# Substitutions in a minibinder against an ArsR family regulator

The target was an ArsR family transcriptional regulator from Bacilli.

Target sequence: MTLEQKNDLQRVKIFNALADEKRINIIRILSQQENCPRCTDIGRSLGISKSNGSYHLKILSDAQLVTIKREGVTKYVSLNTEMFKQYLPGFLATL

Starting binder sequence: SAAELKIAVKVLKKLLKGLLEGKPRKARAEVLDIFAEARKKNEILPDAEAKMLKFFNETMGVN

Backbone model:
Amino acid sequence: MTLEQKNDLQRVKIFNALADEKRINIIRILSQQENCPRCTDIGRSLGISKSNGSYHLKILSDAQLVTIKREGVTKYVSLNTEMFKQYLPGFLATL
Amino acid sequence: SAAELKIAVKVLKKLLKGLLEGKPRKARAEVLDIFAEARKKNEILPDAEAKMLKFFNETMGVN
């Protein structure tokens, strides 16, 4: 698989991950905060179940748009801003 | 606004379609139609529309 083919696959994965109202809202929430909220805080902010929140965060994490960090029993989420700079320049400013 | 987030999702879907089909100018025309409809419904502000269009054009390599 060539480098160009790998980049195209990554772009498709990123766009599929962002083409959902819940996941766009997650990105907006994260872009407006200076702190890394808990994964459960994100679900609560959206008024969705814990399992539905985890589902959406996994999709975003698999596309490398967010990083989930485990500290003890608590999981925190943050934006991977370098991925947005690389593949989606200017996208966060639209939110 | 929640309405503008829905518009952003529609734009991203057209961006993805344009990428997969290799038809960036067709995708841009469809995005402009999305914006026109959103303006009729007062679902998008001009500043948000301009930012989304700039993002689309830079990502797809069109002007």

All structures and binding effects described here were computed, and would need experiments to confirm them.

## Step 1: L15V

Set against the starting sequence, the first parent, L15V was indistinguishable in predicted binding. Valine at this helix 1 position lay against target F15 as leucine had, and binder F55 also reached that ring, perhaps offsetting the shorter side chain. Leucine was retained.

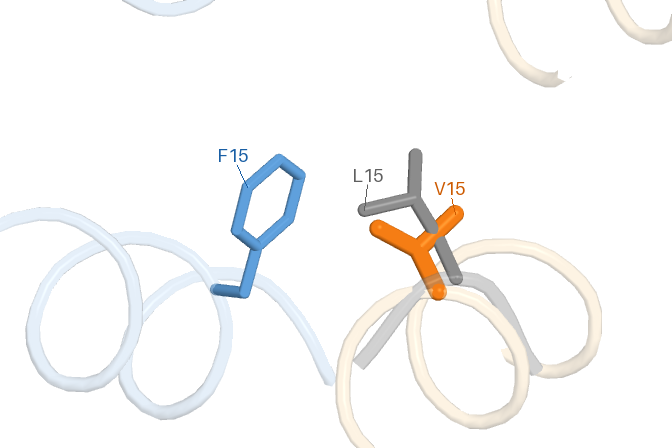
L15V beside target F15, with the old side chain in gray, the new one in orange and the target residue in blue. Throughout, dashed lines are the polar contacts of just the one model drawn; a bond that most other predictions lack is treated as absent in the text.

## Step 2: L5M

Swapped into the parent sequence, L5M did not appreciably alter predicted binding. Leucine, early in helix 1, rested on target I24, N25 and R28. The more flexible methionine could not be placed reliably, so the tie went unexplained and leucine stayed.

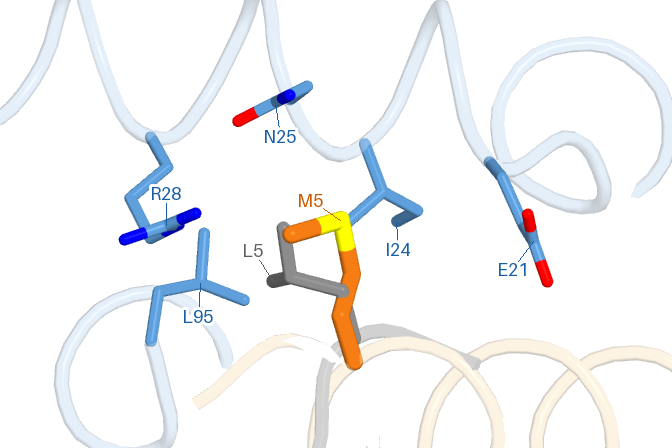
L5M with target E21, I24, N25, R28 and L95.

## Step 3: K13R

Versus the parent sequence, K13R was predicted to bind about equally well. The helix 1 lysine leaned on target A19, whereas arginine hydrogen-bonded to that residue's backbone. Such bonds compete with water, which may be why this one brought no advantage. Lysine was kept.

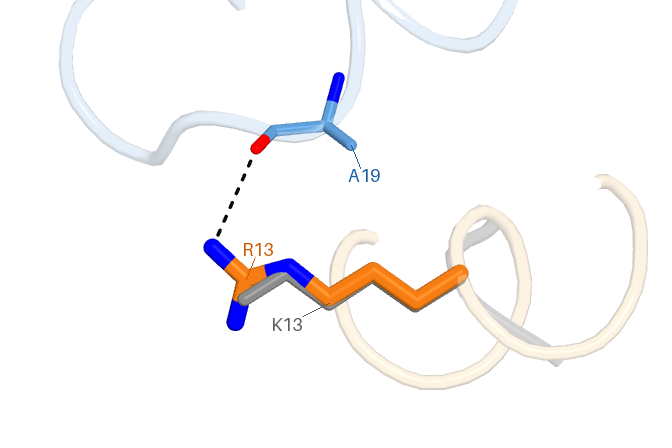
K13R beside target A19.

## Step 4: L12Y

Compared with the parent sequence, L12Y showed inferior computed binding and was dropped. From helix 1, leucine met a hydrophobic cluster of target L18, I24 and F91. Tyrosine had no dependable placement; its larger ring and polar hydroxyl probably suited that cluster poorly.

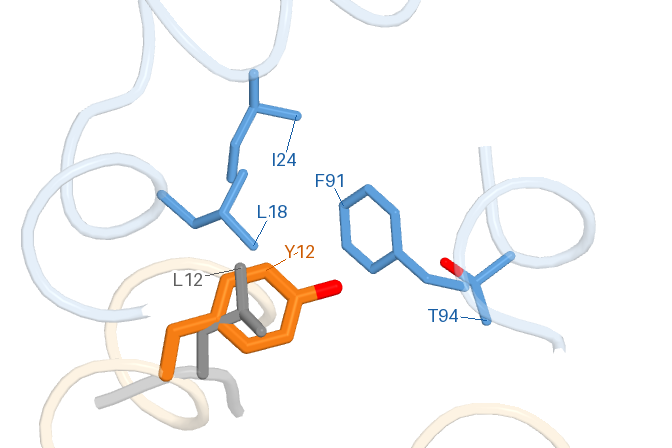
L12Y with target L18, I24, F91 and T94.

## Step 5: L16F

Introducing L16F impaired predicted binding, so the parent sequence stood. Leucine, a turn further along helix 1, touched target V12, F15 and N16. The position of phenylalanine was uncertain, but a rigid ring may have needed more room than this site offered.

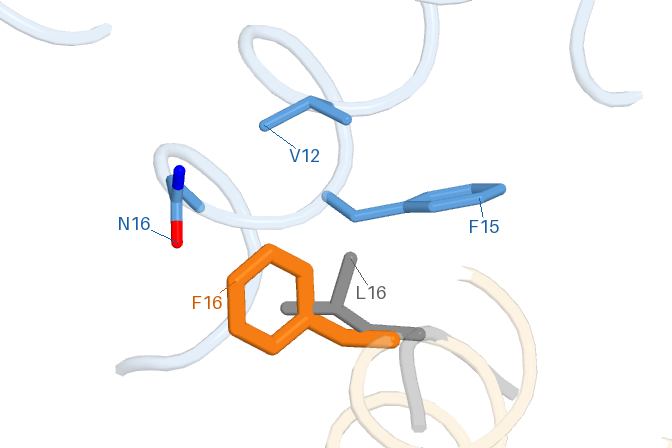
L16F with target V12, F15 and N16.

## Step 6: V9I

V9I was expected to bind worse than the parent sequence and was set aside. The helix 1 valine nestled against target loop residues A19 and D20 and helical residues E21 and I24. Isoleucine could not be positioned with confidence. Its extra carbon may have crowded an already close fit.

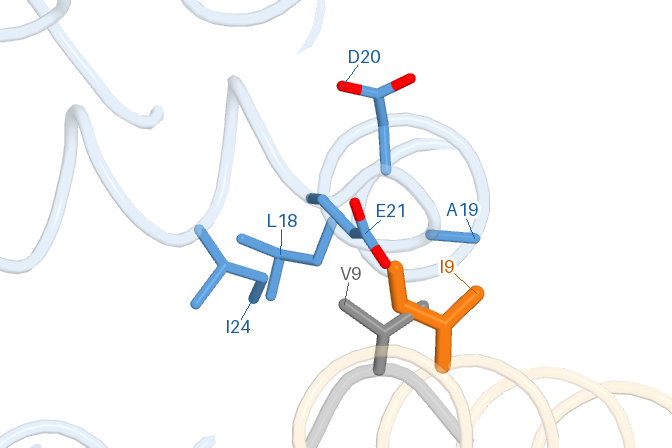
V9I with target L18, A19, D20, E21 and I24.

## Step 7: L16E

Against the parent sequence, the modelled binding of L16E was inferior. Glutamate found no clear arrangement where leucine had met target V12, F15 and N16. Stripping water from a charge beside largely nonpolar groups is costly, which plausibly explained the loss. Leucine remained.

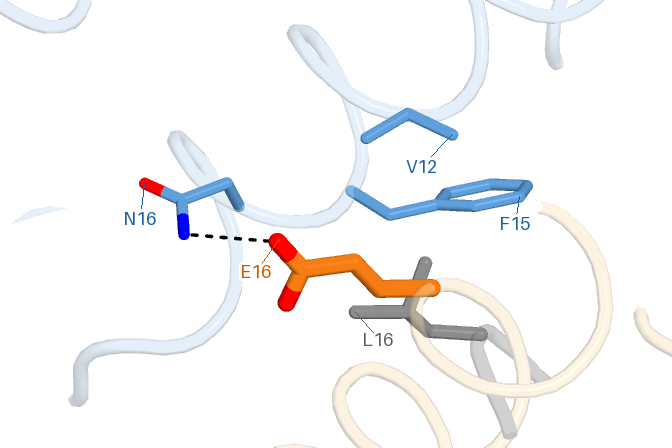
L16E with target V12, F15 and N16.

## Step 8: A8L

Swapped into the parent sequence, A8L greatly boosted predicted binding. Alanine at this helix 1 position had made no lasting contact with the target, while leucine reached target F91 and T94. Binder L12 also gained target A19, although binder L5 lost target N25 and binder V9 lost target I24. Burying more nonpolar surface around the F91 ring probably outweighed those losses. The A8L variant became the parent sequence.

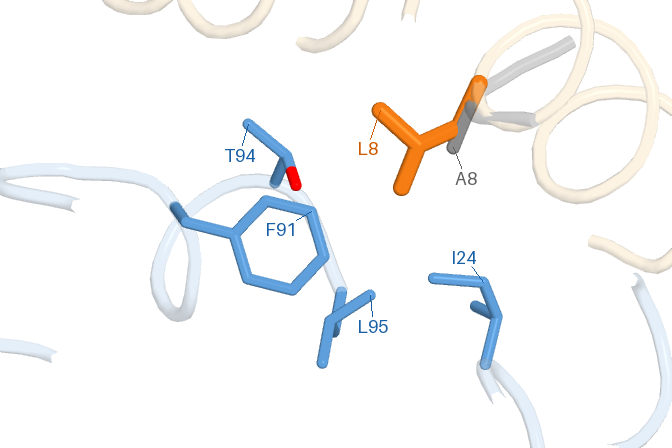
A8L with target I24, F91, T94 and L95.

## Step 9: F55Y

Versus the new parent sequence, F55Y was predicted to bind far worse and was discarded. From helix 3, phenylalanine lay against the target loop at L88, G90 and F91. Tyrosine's placement was unresolved. Since it differed only by a hydroxyl, that group may have lacked space or a hydrogen-bonding partner.

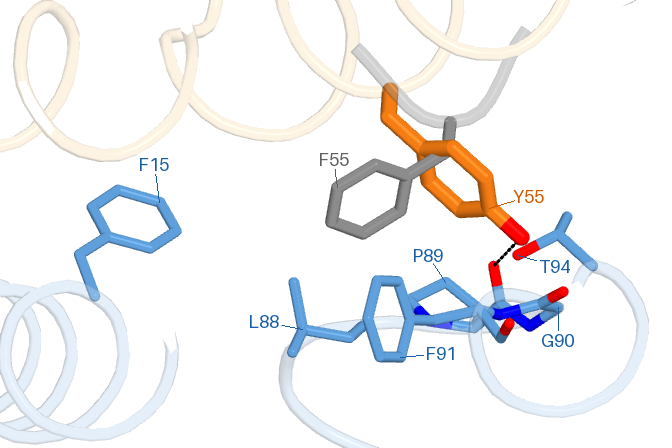
F55Y with target F15, L88, P89, G90, F91 and T94.

## Step 10: L16S

Set against the parent sequence, L16S was indistinguishable in computed binding. Serine kept the contact with target F15, gave up V12 and hydrogen-bonded to N16. Nearby, binder L8 gained target I24 and binder L19 gained target V12, while binder L12 lost target F15 and I24. The tie suggested that leucine's bulk was dispensable here, but serine was not adopted.

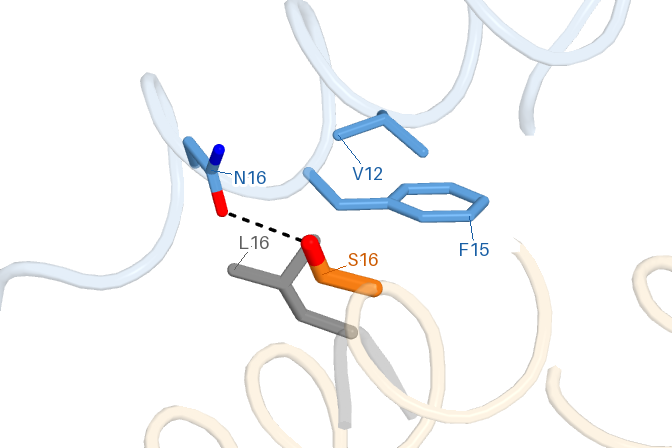
L16S with target V12, F15 and N16.

## Step 11: M52N

Placing M52N in the parent sequence weakened predicted binding. Both side chains touched target T94 from helix 3; meanwhile binder L8 gained target I24 and binder L12 lost target F15. The contacts gave no clear cause, though the shorter, polar asparagine may have covered the threonine methyl group less well. Methionine stayed.

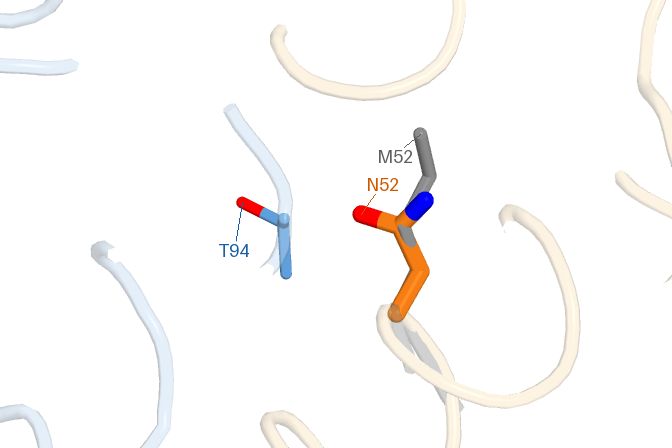
M52N beside target T94.

## Step 12: K13Y

K13Y was modelled as binding worse than the parent sequence and was not kept. Tyrosine preserved lysine's contact with target A19 and added a hydrogen bond to its backbone. Binder L19 gained target V12, and binder L12 lost target F15. These changes did not readily explain the decline, but as with arginine, an added hydrogen bond did not mean a better design.

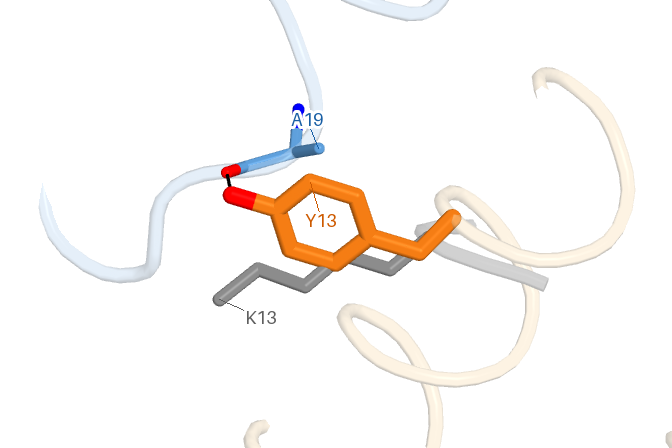
K13Y beside target A19.

## Step 13: L19V

Compared with the parent sequence, L19V had far superior predicted binding. Leucine, late in helix 1, had touched target R11 and F15, whereas valine met V12 and F15. Further away, binder K6 went from simple contact with target E21 to a salt bridge, binder L8 gained target I24, and binder L12 lost target F15. The shorter side chain may have let the whole helix settle more favorably. A8L+L19V became the parent sequence.

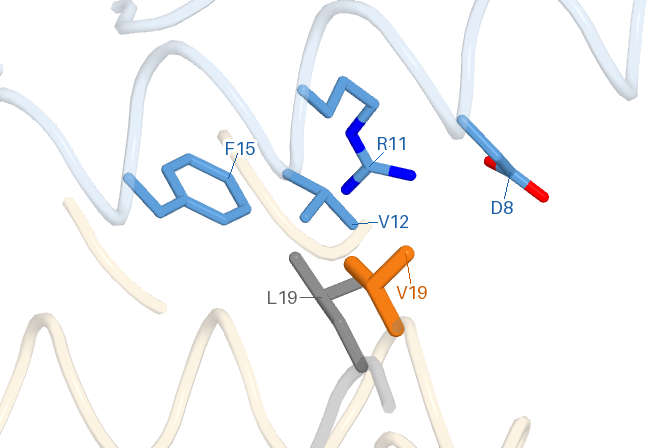
L19V with target D8, R11, V12 and F15.

## Step 14: L16H

Swapped into this parent sequence, L16H severely impaired computed binding and was rejected. Histidine touched target V12, F15 and N16 just as leucine had, so the contacts alone did not account for the drop. A bulky, polar ring may have combined the suspected drawbacks of phenylalanine and glutamate.

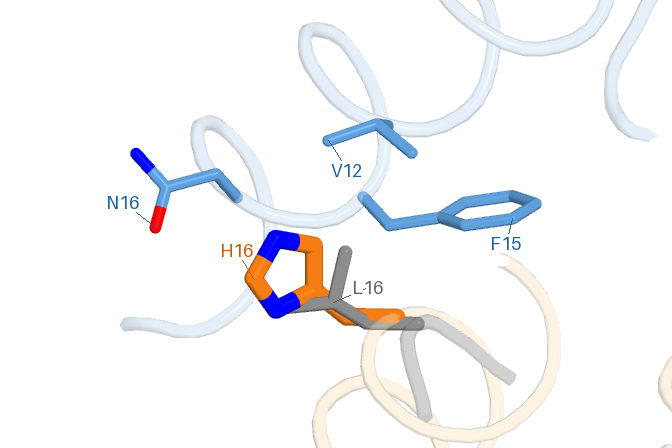
L16H with target V12, F15 and N16.

## Step 15: L16A

Versus the parent sequence, L16A was predicted to bind better. Alanine retained target F15 but no longer reached V12 or N16, and binder V19 lost target F15. The gain therefore did not come from added contacts. A small side chain may have eased crowding, and alanine favors helices more than serine, which had only tied in an earlier parent sequence. A8L+L16A+L19V was carried forward.

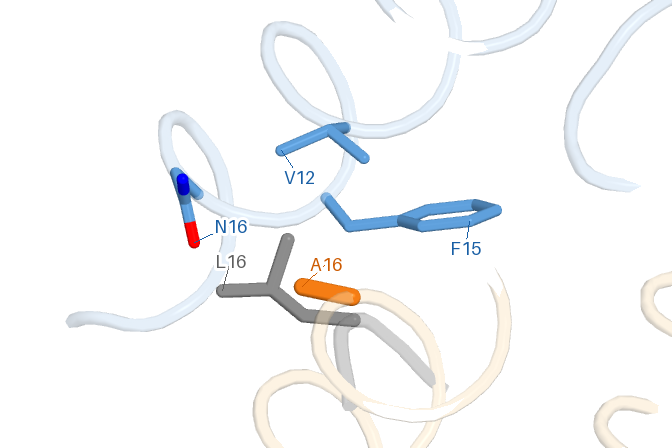
L16A with target V12, F15 and N16.

## Step 16: L15I

Set against the updated parent sequence, L15I was far inferior in modelled binding, so leucine stayed. Both isomers touched target F15, leaving the loss unexplained by contacts. Branching near the backbone was not a sufficient reason either, since valine had been tolerated in step 1. Isoleucine's particular shape, or the substitutions adopted since then, may have mattered.

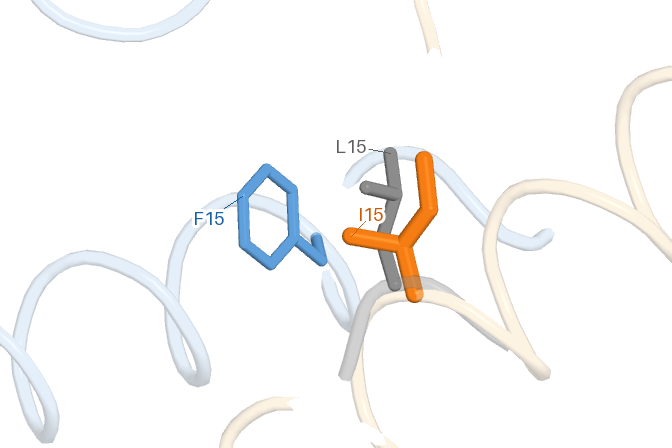
L15I beside target F15.

## Step 17: F55S

Introducing F55S into the parent sequence sharply reduced predicted binding. Serine hydrogen-bonded to the backbone of target P89 and F91, replacing the ring's packing against L88, G90 and F91. Binder F56, T59 and M60 picked up target F91, L88 and F15, respectively, but binder L8 lost target T94 and binder L12 lost target I24 and F91. The new interactions apparently could not replace the hydrophobic packing lost across both helices. Phenylalanine was retained.

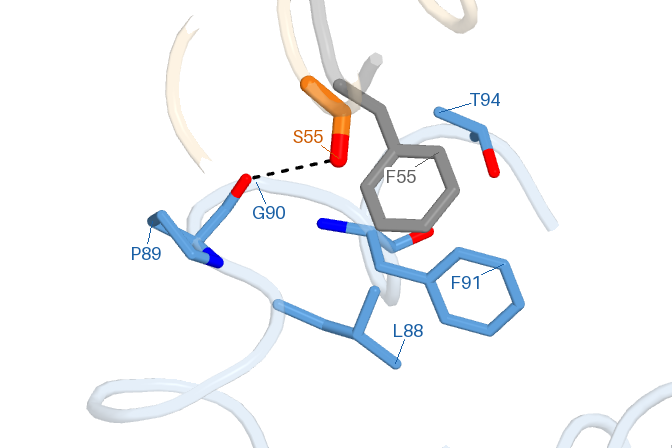
F55S with target L88, P89, G90, F91 and T94.

## The final design and what the target wants

The best design overall was A8L+L16A+L19V, predicted to bind far better than the start, with a confidently modelled interface.

Final binder sequence: SAAELKILVKVLKKLAKGVLEGKPRKARAEVLDIFAEARKKNEILPDAEAKMLKFFNETMGVN

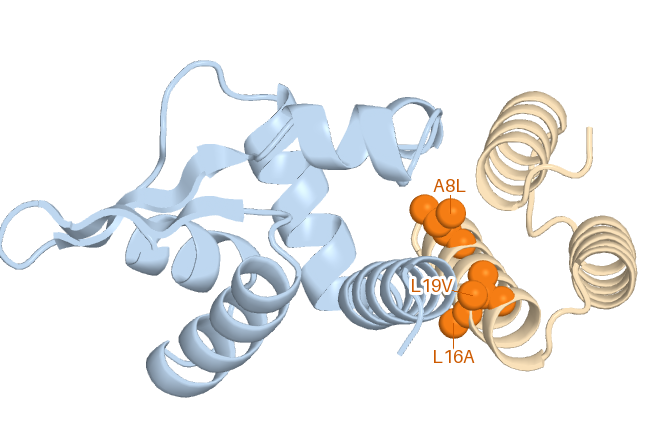
The whole final complex, with the target in pale blue, the binder in pale orange and the side chains that differ from the start as orange spheres.

The predictions favored a largely hydrophobic face on binder helix 1, with size matched to each site. Leucine suited binder positions 8 and 12, which together covered target L18, A19, I24, F91 and T94, and position 15, against target F15. Smaller residues were preferred elsewhere: valine at 9 beside target A19 to E21, alanine at 16 against target F15, and valine at 19 near target D8 and V12. Binder K6 added a salt bridge to target E21, though that position was never varied. On helix 3, the models favored phenylalanine at 55 against the target's L88 to F91 loop and methionine at 52 against target T94.

Within the binder, the predictions argued against rings or a negative charge at 16, tyrosine at 12 or 13, isoleucine at 9 or 15, asparagine at 52, and hydroxyl-bearing replacements at 55. No substitution whose side chain added a hydrogen bond improved predicted binding; the gains came from resizing nonpolar side chains.